# Antibody Fv variants against Exiguobacterium NifW

Target, the nitrogenase-stabilizing/protective protein NifW: MDKSYFEGHEALIADVYRSFTRQFHALPTHRRTKRQLRNLAFSVIRQARPTYEERTVLYAYFAEFFRAVEEGQDEEIAFYKQIAQ

Starting Fv, with heavy (HC) and light (LC) chains each numbered sequentially: VH: QVQLVESGGGVVRPGRSLRLSCAASGFTSSTATVNWVRQAPGKGLEWVAYIDILFPSIYYRDSVKGRFTISRDDSKNTLYLQMNSLRTEDTAVYYCARRRNLYVLASSGEKLPEVWGLGTTVTVSS VL: DIVMTQSPLSLSVTPGEPASISCRSSQSLLNDEGEIFLDWYLQKPGHSPQLLIYLASNRASGVPDRFSGSGSGTEYTLKISRVEAEDVGVYYCMQNYGIAYTFGQGTKLEIK

Predicted complex (target, then binder):
């Protein structure tokens, strides 16, 4: 994945990522399924009221982040976390 | 091959503080959780707290909330448990354990071995 | 907190014979995807706990196949098909279903 894809959107990604992690913190372990986390990401993105381009970038960010987590790719995980500050 | 080493235990009076360390001597996955579990002399296991490395998310048992704080130093691959306002009932051997992330396990594929340290002893007495 | 209740709290087993340890939870440990958030641990004398079984029925790496876990809902069982001397210690069930995790009281296994 091209690392430059997210350039110019870091502040937006950081804001939405913080909202996601805050709400994730409230979930008990049994509710931290892949489906529930994807639904949480959709919800926090919608709450941010993004433009069409912004929504496209946010969907791509979370899709890539969850893929990296699922595959156990520690260096990619670190990259996506750095984008979100 | 991964090894966890706790340190920082000791003998203190009630109301004092101690800082425990959990140092990893090998690779630590971004998707792991690290748990603090304690065992009072002659008693069973009691979960104290954990940190989810990924987001992170930190959770404490009710009896230590506000008194105990997890922090981390990624450059030293070390987690800390700051224990303030210690009570006699906090007397125990404290273990750190690197455990699987249940979120990642639920999505399949990850086989992270669980690793426990040898423990460090905290004694709180007057 | 979810209360975990083990039985028996102590058992003495002839080498080569089976052993069975029960664990009851105060609420279901099953999630929407059919996963069961119940783990089993062994603490050998003088040692740190070690994971035996995760998600009710999966053996951890390096655990002999004489150990098996089963159960669902609120009732769980750890079985040892043929007890060996190295199996001596205290067995704990633990739920990781909630935000706060809890252990059972422990079951001490001894050899006759």
């Amino acid at each position: 994945m091209d690392k430059s894809y997210f350039e110019g959107h870091e502040a937006l990604i950081a804001d939405v990522y913080r909202s996601f992690t805050r709400q994730f913190h409230a979930l008990p372990t049994h509710r931290r399924t892949k489906r529930q986390l994807r639904n949480l990401a959709f919800s926090v993105i919608r709450q941010a009221r993004p433009t069409y381009e912004e929504r496209t970038v946010l969907y791509a960010y979370f899709a890539e982040f969850f893929r990296a987590v699922e595959e156990g790719q520690d260096e990619e995980i670190a990259f996506y976390k750095q984008i979100a500050q | 091959q991964v090894q966890l080493v706790e340190s920082g235990g000791g003998v203190v009076r009630p109301g004092r503080s101690l800082r425990l360390s959990c140092a990893a001597s090998g690779f630590t996955s971004s998707t792991a959780t690290v748990n603090w579990v304690r065992q009072a002399p002659g008693k069973g296991l009691e979960w104290v707290a954990y940190i989810d490395i990924l987001f992170p998310s930190i959770y404490y048992r009710d009896s230590v909330k506000g008194r105990f704080t997890i922090s981390r130093d990624d450059s030293k691959n070390t987690l800390y448990l700051q224990m303030n306002s210690l009570r006699t009932e906090d007397t125990a051997v404290y273990y750190c354990a690197r455990r699987r992330n249940l979120y990642v396990l639920a999505s399949s594929g990850e086989k992270l071995p669980e690793v426990w340290g040898l423990g460090t002893t905290v004694t709180v007495s007057s | 907190d979810i209360v975990m209740t083990q039985s028996p709290l102590s058992l003495s087993v002839t080498p080569g014979e089976p052993a069975s340890i029960s664990c009851r939870s105060s609420q279901s440990l099953l999630n929407d995807e059919g996963e069961i958030f119940l783990d089993w641990y062994l603490q050998k004398p003088g040692h740190s706990p070690q994971l035996l079984i995760y998600l009710a029925s999966n053996r951890a790496s390096g655990v002999p196949d004489r150990f098996s876990g089963s159960g669902s809902g609120t009732e769980y069982t750890l079985k040892i098909s043929r007890v060996e001397a190295e199996d001596v210690g205290v067995y704990y069930c633990m739920q990781n279903y909630g935000i706060a995790y809890t252990f059972g009281q422990g079951t001490k296994l001894e050899i006759k």

All structures and binding effects described here were predicted by computation, and none was measured.

## Step 1: HC L102N/LC N31L

When HC L102N/LC N31L was applied, predicted binding went down sharply. HC L102 in CDR-H3 had rested against target T29, and LC N31 in CDR-L1 against target H30. The variant could not be placed reliably on the target, so its contacts and each mutation's share of the loss were unknown. The starting Fv remained the working design.

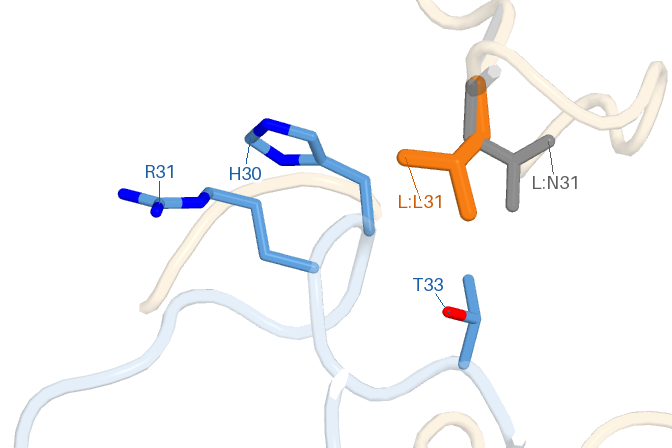
LC N31L overlaid on the earlier pose near target H30, R31 and T33, with the old side chain gray, the new one orange and target residues blue. Here and below, any dashes link polar atoms that lie close in one sampled model; the text goes by what most predictions agree on, which may be fewer bonds.

## Step 2: HC V104A

With HC V104A, predicted affinity stayed about level. This CDR-H3 valine only grazed target V69, and alanine made no lasting contact, so there was apparently little to lose. The mutation was not kept.

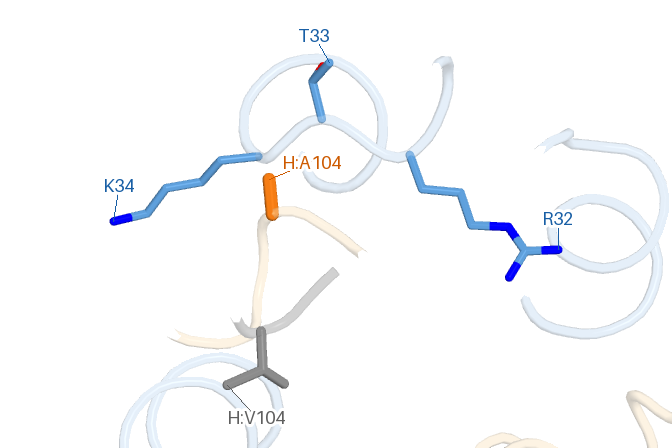
HC V104A near target R32, T33 and K34, with the old binder overlaid on the new pose.

## Step 3: LC I99L

For LC I99L, the model expected binding to rise. Both isomers packed against target P28, but neighboring LC G98 gained a backbone-to-backbone hydrogen bond with target T29. Leucine branches farther from the main chain, which may have let CDR-L3 settle against this target loop. The mutation entered the working design.

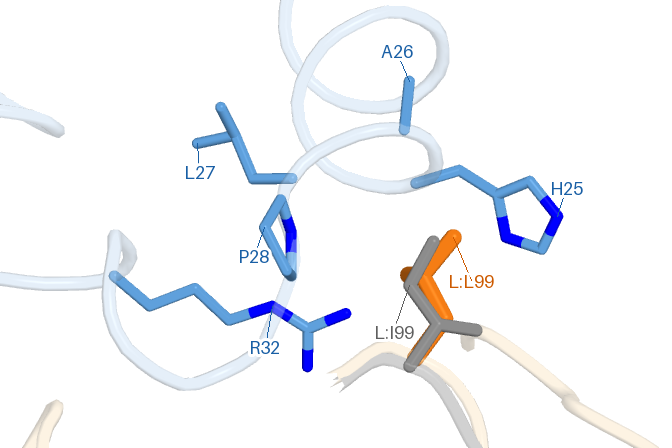
LC I99L beside target H25, A26, L27, P28 and R32.

## Step 4: HC Y59Q

In the HC Y59Q variant, the modeled interaction was weakened. Glutamine preserved the hydrogen bond from this CDR-H2 position to the target H25 backbone, but lost tyrosine's packing against target H25 and R32 and its bond to R32. HC S57 bonded to that arginine instead, while LC G98 lost its newly gained backbone bond. The ring's broad surface probably mattered, and tyrosine stayed.

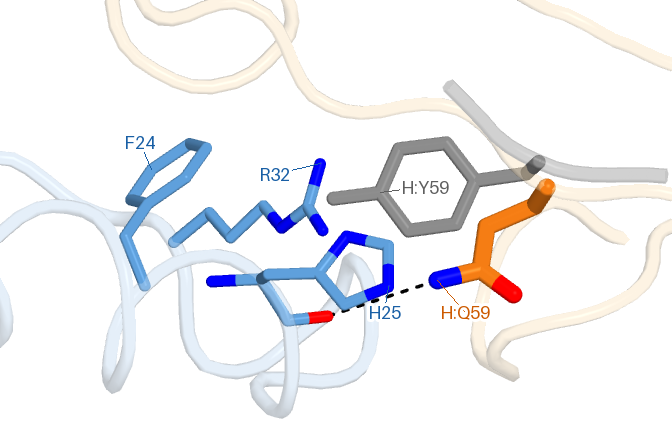
HC Y59Q beside target F24, H25 and R32.

## Step 5: HC I53S/L54W

Modeling suggested that, upon HC I53S/L54W, the binder lost a great deal of affinity. HC I53 had only brushed target K81, whereas serine bonded to it through the backbone. Tryptophan kept leucine's contact with target V69 and made a backbone hydrogen bond to target Y17, but gave up target F65 and K81. HC S30 also stopped bonding to target D74. The bulky ring may have displaced CDR-H2, though neither mutation was isolated. Both were dropped.

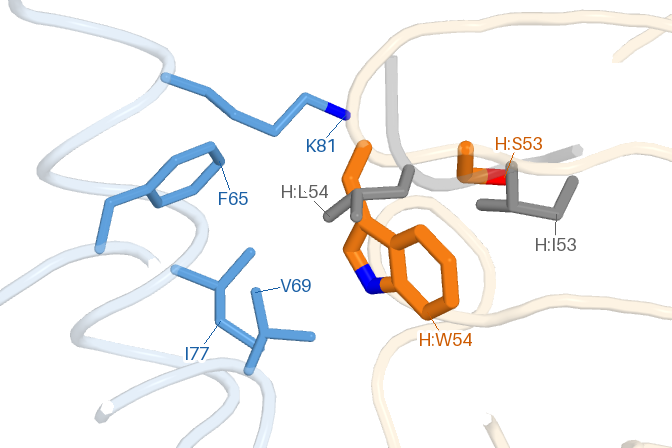
HC I53S/L54W near target F65, V69, I77 and K81.

## Step 6: LC G98A

LC G98A registered as a predicted regression from the working design. Glycine's backbone had hydrogen-bonded to target T29, which alanine hardly reached. HC Y50 also lost its bond to target R32, and HC Y59 its bond to target H25. In this background, the added methyl group may have shifted the fit of both chains. Glycine was retained.

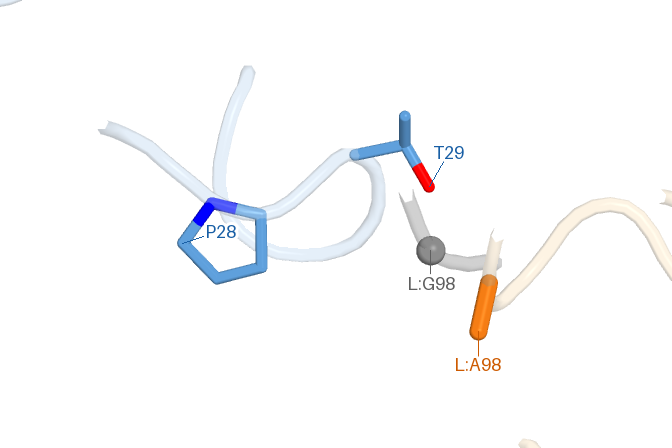
LC G98A beside target P28 and T29.

## Step 7: HC S30R/LC Y97F

When HC S30R/LC Y97F was applied, computed binding went down. In CDR-H1, arginine traded serine's side-chain hydrogen bond to target D74 for packing against target D74, I77 and A78, and brought a positive charge near target K81. Phenylalanine still lay against target H30 but lacked the hydroxyl that had bonded to it. Either mutation could have been costly, and neither was kept.

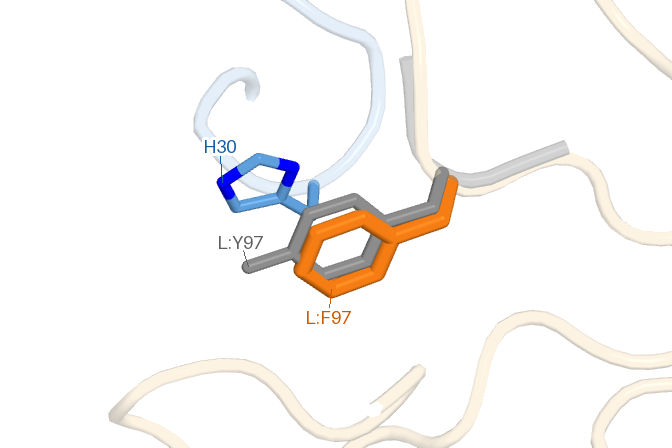
LC Y97F beside target H30.

## Step 8: HC P56G/L105Y

With HC P56G/L105Y, predicted affinity increased. Neither residue at HC 56 made lasting target contact, and tyrosine at HC 105 only skimmed target K34, where leucine had made no steady contact. Elsewhere, HC F55 gained packing against target Y17 and HC S57 against target H25, while LC G98 lost its backbone-to-backbone bond with target T29. Replacing the rigid proline may have let CDR-H2 fit more closely, but the credit could not be divided. Both mutations were carried forward.

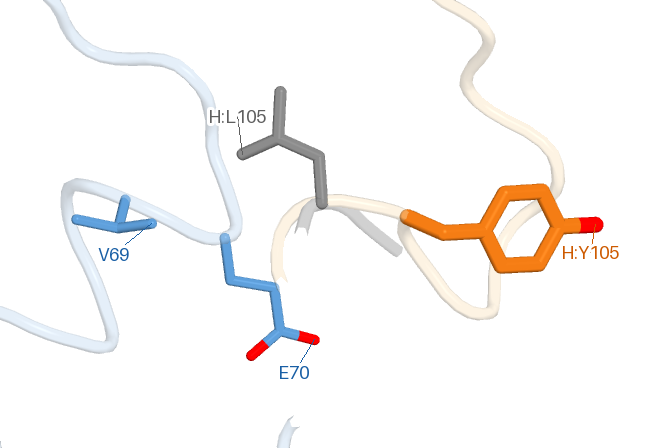
HC L105Y near target V69 and E70.

## Step 9: HC Y50H/V104A

For HC Y50H/V104A, the model expected binding to rise. Histidine gave up tyrosine's hydrogen bonds to target T29 and R32, while alanine packed against target V69 as valine by then did. These local contacts did not explain the gain. Among other rearrangements, new hydrogen bonds joined HC S29 to target D74, the HC F55 backbone to target H25, and HC S57 to target R32. HC V104A had been neutral alone, but in an earlier background, so the gain belonged to the pair. Both joined the working design.

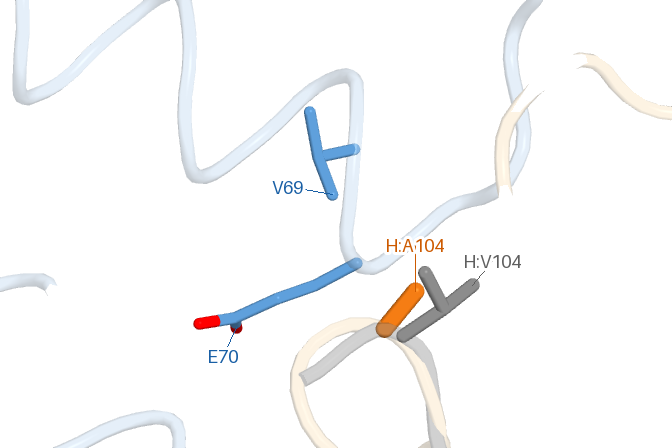
HC V104A near target V69 and E70.

## Step 10: HC L54D

In the HC L54D variant, the predicted interaction was weakened. Aspartate kept the backbone hydrogen bond to target K81 but lost leucine's packing against target F65 and V69. A short, charged side chain probably suited this hydrophobic helix face poorly, even with a lysine nearby. Leucine stayed.

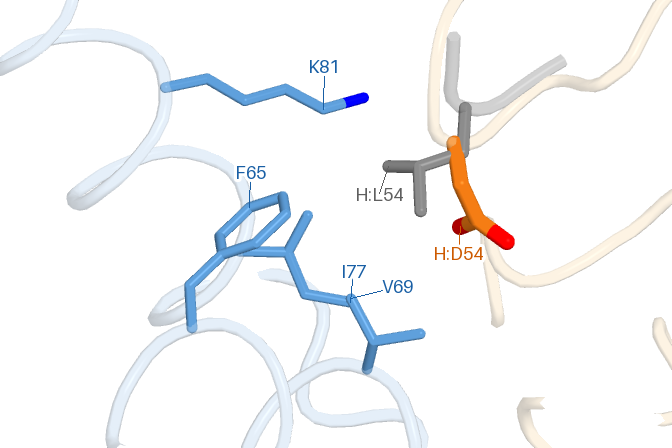
HC L54D near target F65, V69, I77 and K81.

## Step 11: HC D52W

Modeling suggested that, upon HC D52W, the binder lost affinity. Aspartate had lain against target F24, and tryptophan reached target T29 and R32 as well. However, HC Y103 lost its own packing against target F24, and the bonds from HC S29 to target D74 and HC F55 to target H25 disappeared. The large ring in CDR-H2 may have crowded its neighbors, and it was not kept.

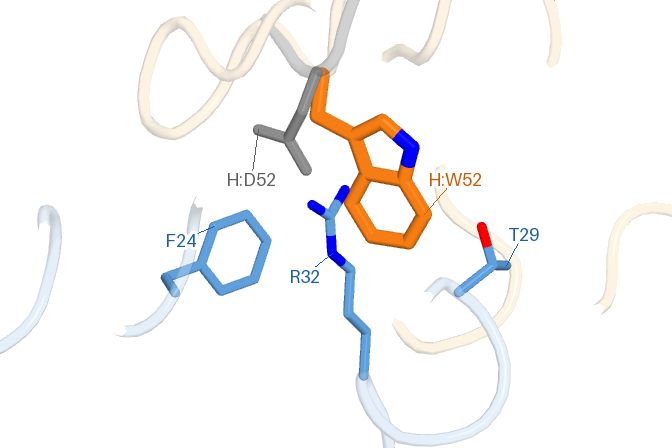
HC D52W beside target F24, T29 and R32.

## Step 12: LC G98A

On the updated working design, LC G98A registered essentially no predicted change. This time alanine preserved glycine's backbone hydrogen bond to target T29, although LC F37 stopped packing against that threonine and LC Y101 stopped bonding to it. The backbone-to-backbone bond lost in step 6 was already absent, which may have made the methyl group easier to accept. Glycine remained.

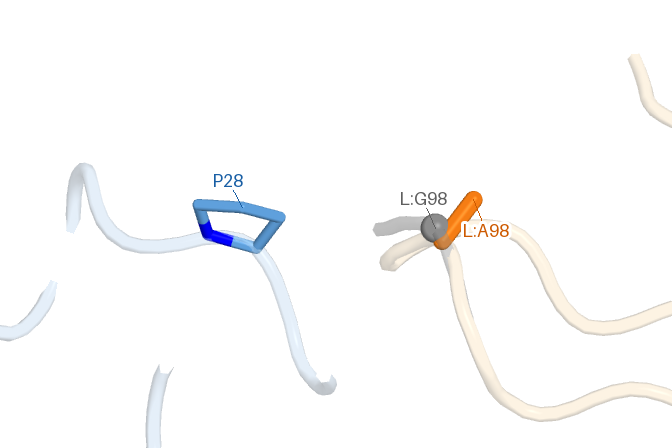
LC G98A beside target P28.

## Step 13: HC L102Y/LC Y97Q

When HC L102Y/LC Y97Q was applied, modeled binding went down. HC 102 stayed marginal, with leucine grazing target K34 and tyrosine grazing target R32 too. Glutamine at LC 97 added a backbone-to-backbone bond with target T29 but lost the side-chain bond to target H30. That loss echoed step 7, though again a second mutation obscured the cause. The pair was discarded.

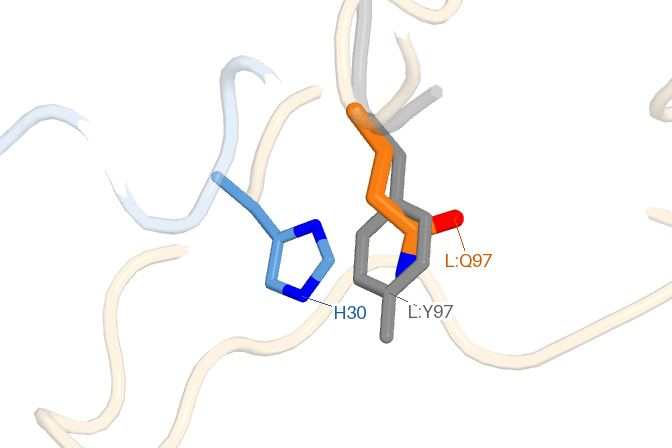
LC Y97Q beside target H30.

## Step 14: HC D52F/LC E33Y

With HC D52F/LC E33Y, predicted affinity decreased steeply. Phenylalanine, like aspartate, packed against target F24. In CDR-L1, glutamate had formed a salt bridge with target R35 and a hydrogen bond with target T33 while touching both, and tyrosine kept only the packing against R35. Losing the charge pair plausibly hurt, but so might another aromatic ring at HC 52. Neither mutation was adopted.

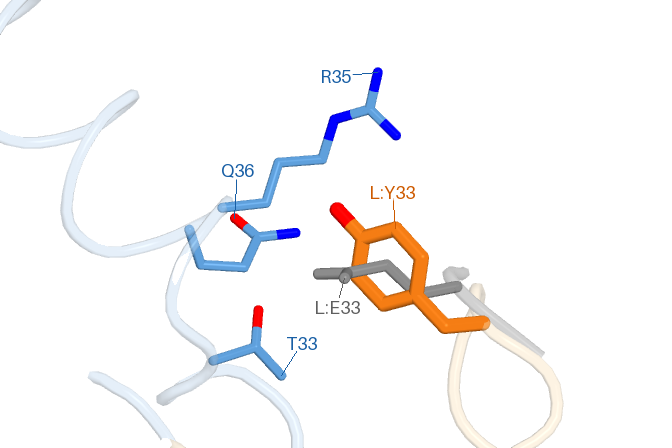
LC E33Y beside target T33, R35 and Q36.

## Step 15: HC F55N

For HC F55N, the model expected binding to fall. Phenylalanine had nestled among target Y17, F20, F24 and F65, whereas asparagine reached only F24. Adjacent HC L54 also lost contact with target F65. New polar contacts, including a salt bridge from HC D52 to target R32, apparently could not make up for vacating the aromatic cluster. Phenylalanine stayed.

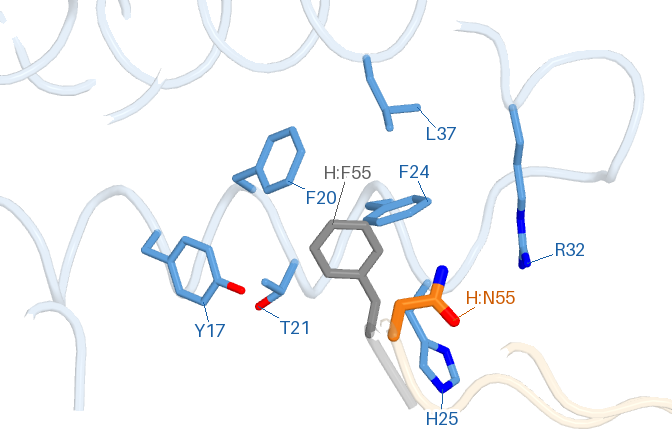
HC F55N among target Y17, F20, T21, F24, H25, R32 and L37.

## Step 16: HC S107W/LC Y97Q

In the HC S107W/LC Y97Q variant, the computed interaction was weakened. The CDR-H3 serine had scarcely met target K34, while tryptophan spread over target T33, K34, L37, V69 and E70. Glutamine again lacked the side-chain bond to target H30, and the bonds that HC S29, F55 and S57 had gained in step 9 were lost. The extra packing did not rescue the pair, but tryptophan's own effect remained unknown. Both were dropped.

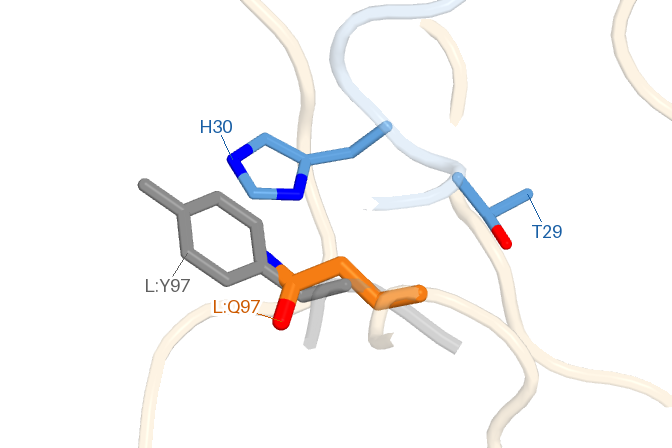
LC Y97Q beside target T29 and H30.

## Step 17: HC S57Q/LC Y101K

Modeling suggested that, upon HC S57Q/LC Y101K, the binder roughly retained its affinity. Glutamine kept serine's packing against target F24 and H25 and its hydrogen bond to target R32, and also leaned on that arginine. Lysine in CDR-L3 kept tyrosine's bond to target T29 without its packing. Both may have been tolerated, or their effects may have canceled. The working design was unchanged.

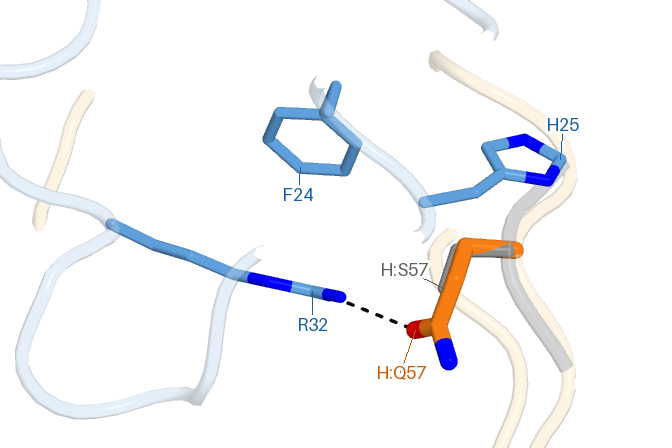
HC S57Q beside target F24, H25 and R32.

## Final design: HC Y50H/P56G/V104A/L105Y with LC I99L

The best design overall was the one reached in step 9, and it was predicted to bind far better than the starting Fv.

Final sequence: VH: QVQLVESGGGVVRPGRSLRLSCAASGFTSSTATVNWVRQAPGKGLEWVAHIDILFGSIYYRDSVKGRFTISRDDSKNTLYLQMNSLRTEDTAVYYCARRRNLYAYASSGEKLPEVWGLGTTVTVSS VL: DIVMTQSPLSLSVTPGEPASISCRSSQSLLNDEGEIFLDWYLQKPGHSPQLLIYLASNRASGVPDRFSGSGSGTEYTLKISRVEAEDVGVYYCMQNYGLAYTFGQGTKLEIK

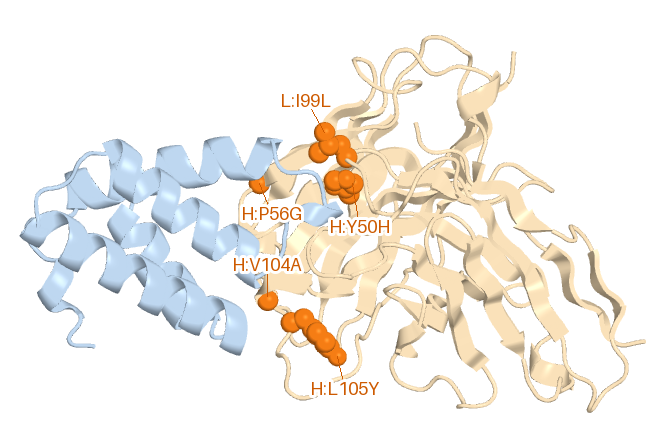
The whole final complex, with the target pale blue, the binder pale orange and side chains that differ from the start as orange spheres.

## What NifW wanted from a binder

The predictions favored a hydrophobic CDR-H2 tip against the target helices: an aromatic ring at HC 55 for target Y17, F20, F24 and F65, and leucine at HC 54 for target F65 and V69. Nearby, they preferred tyrosine to glutamine at HC 59 and the small aspartate to tryptophan at HC 52. HC Y103 spanned target F24, R32, T33, L37 and V69, but was never varied.

Along the target loop, the models favored leucine at LC 99 against target P28, with glycine the safer choice at LC 98 beside target T29. They also favored designs that kept polar partners: LC Y97 for target H30, acidic LC E33 for target R35, and HC S30 for target D74. Those preferences rested on paired mutations, as did the benefits of HC P56G/L105Y and HC Y50H/V104A.

The predictions argued against small polar or charged residues at HC 54 and 55, aromatic bulk at HC 52 and, less certainly, tryptophan at HC 54. Larger side chains that touched more of the target often came with lost contacts elsewhere, while the predicted gains accompanied new contacts made by residues that had not been mutated.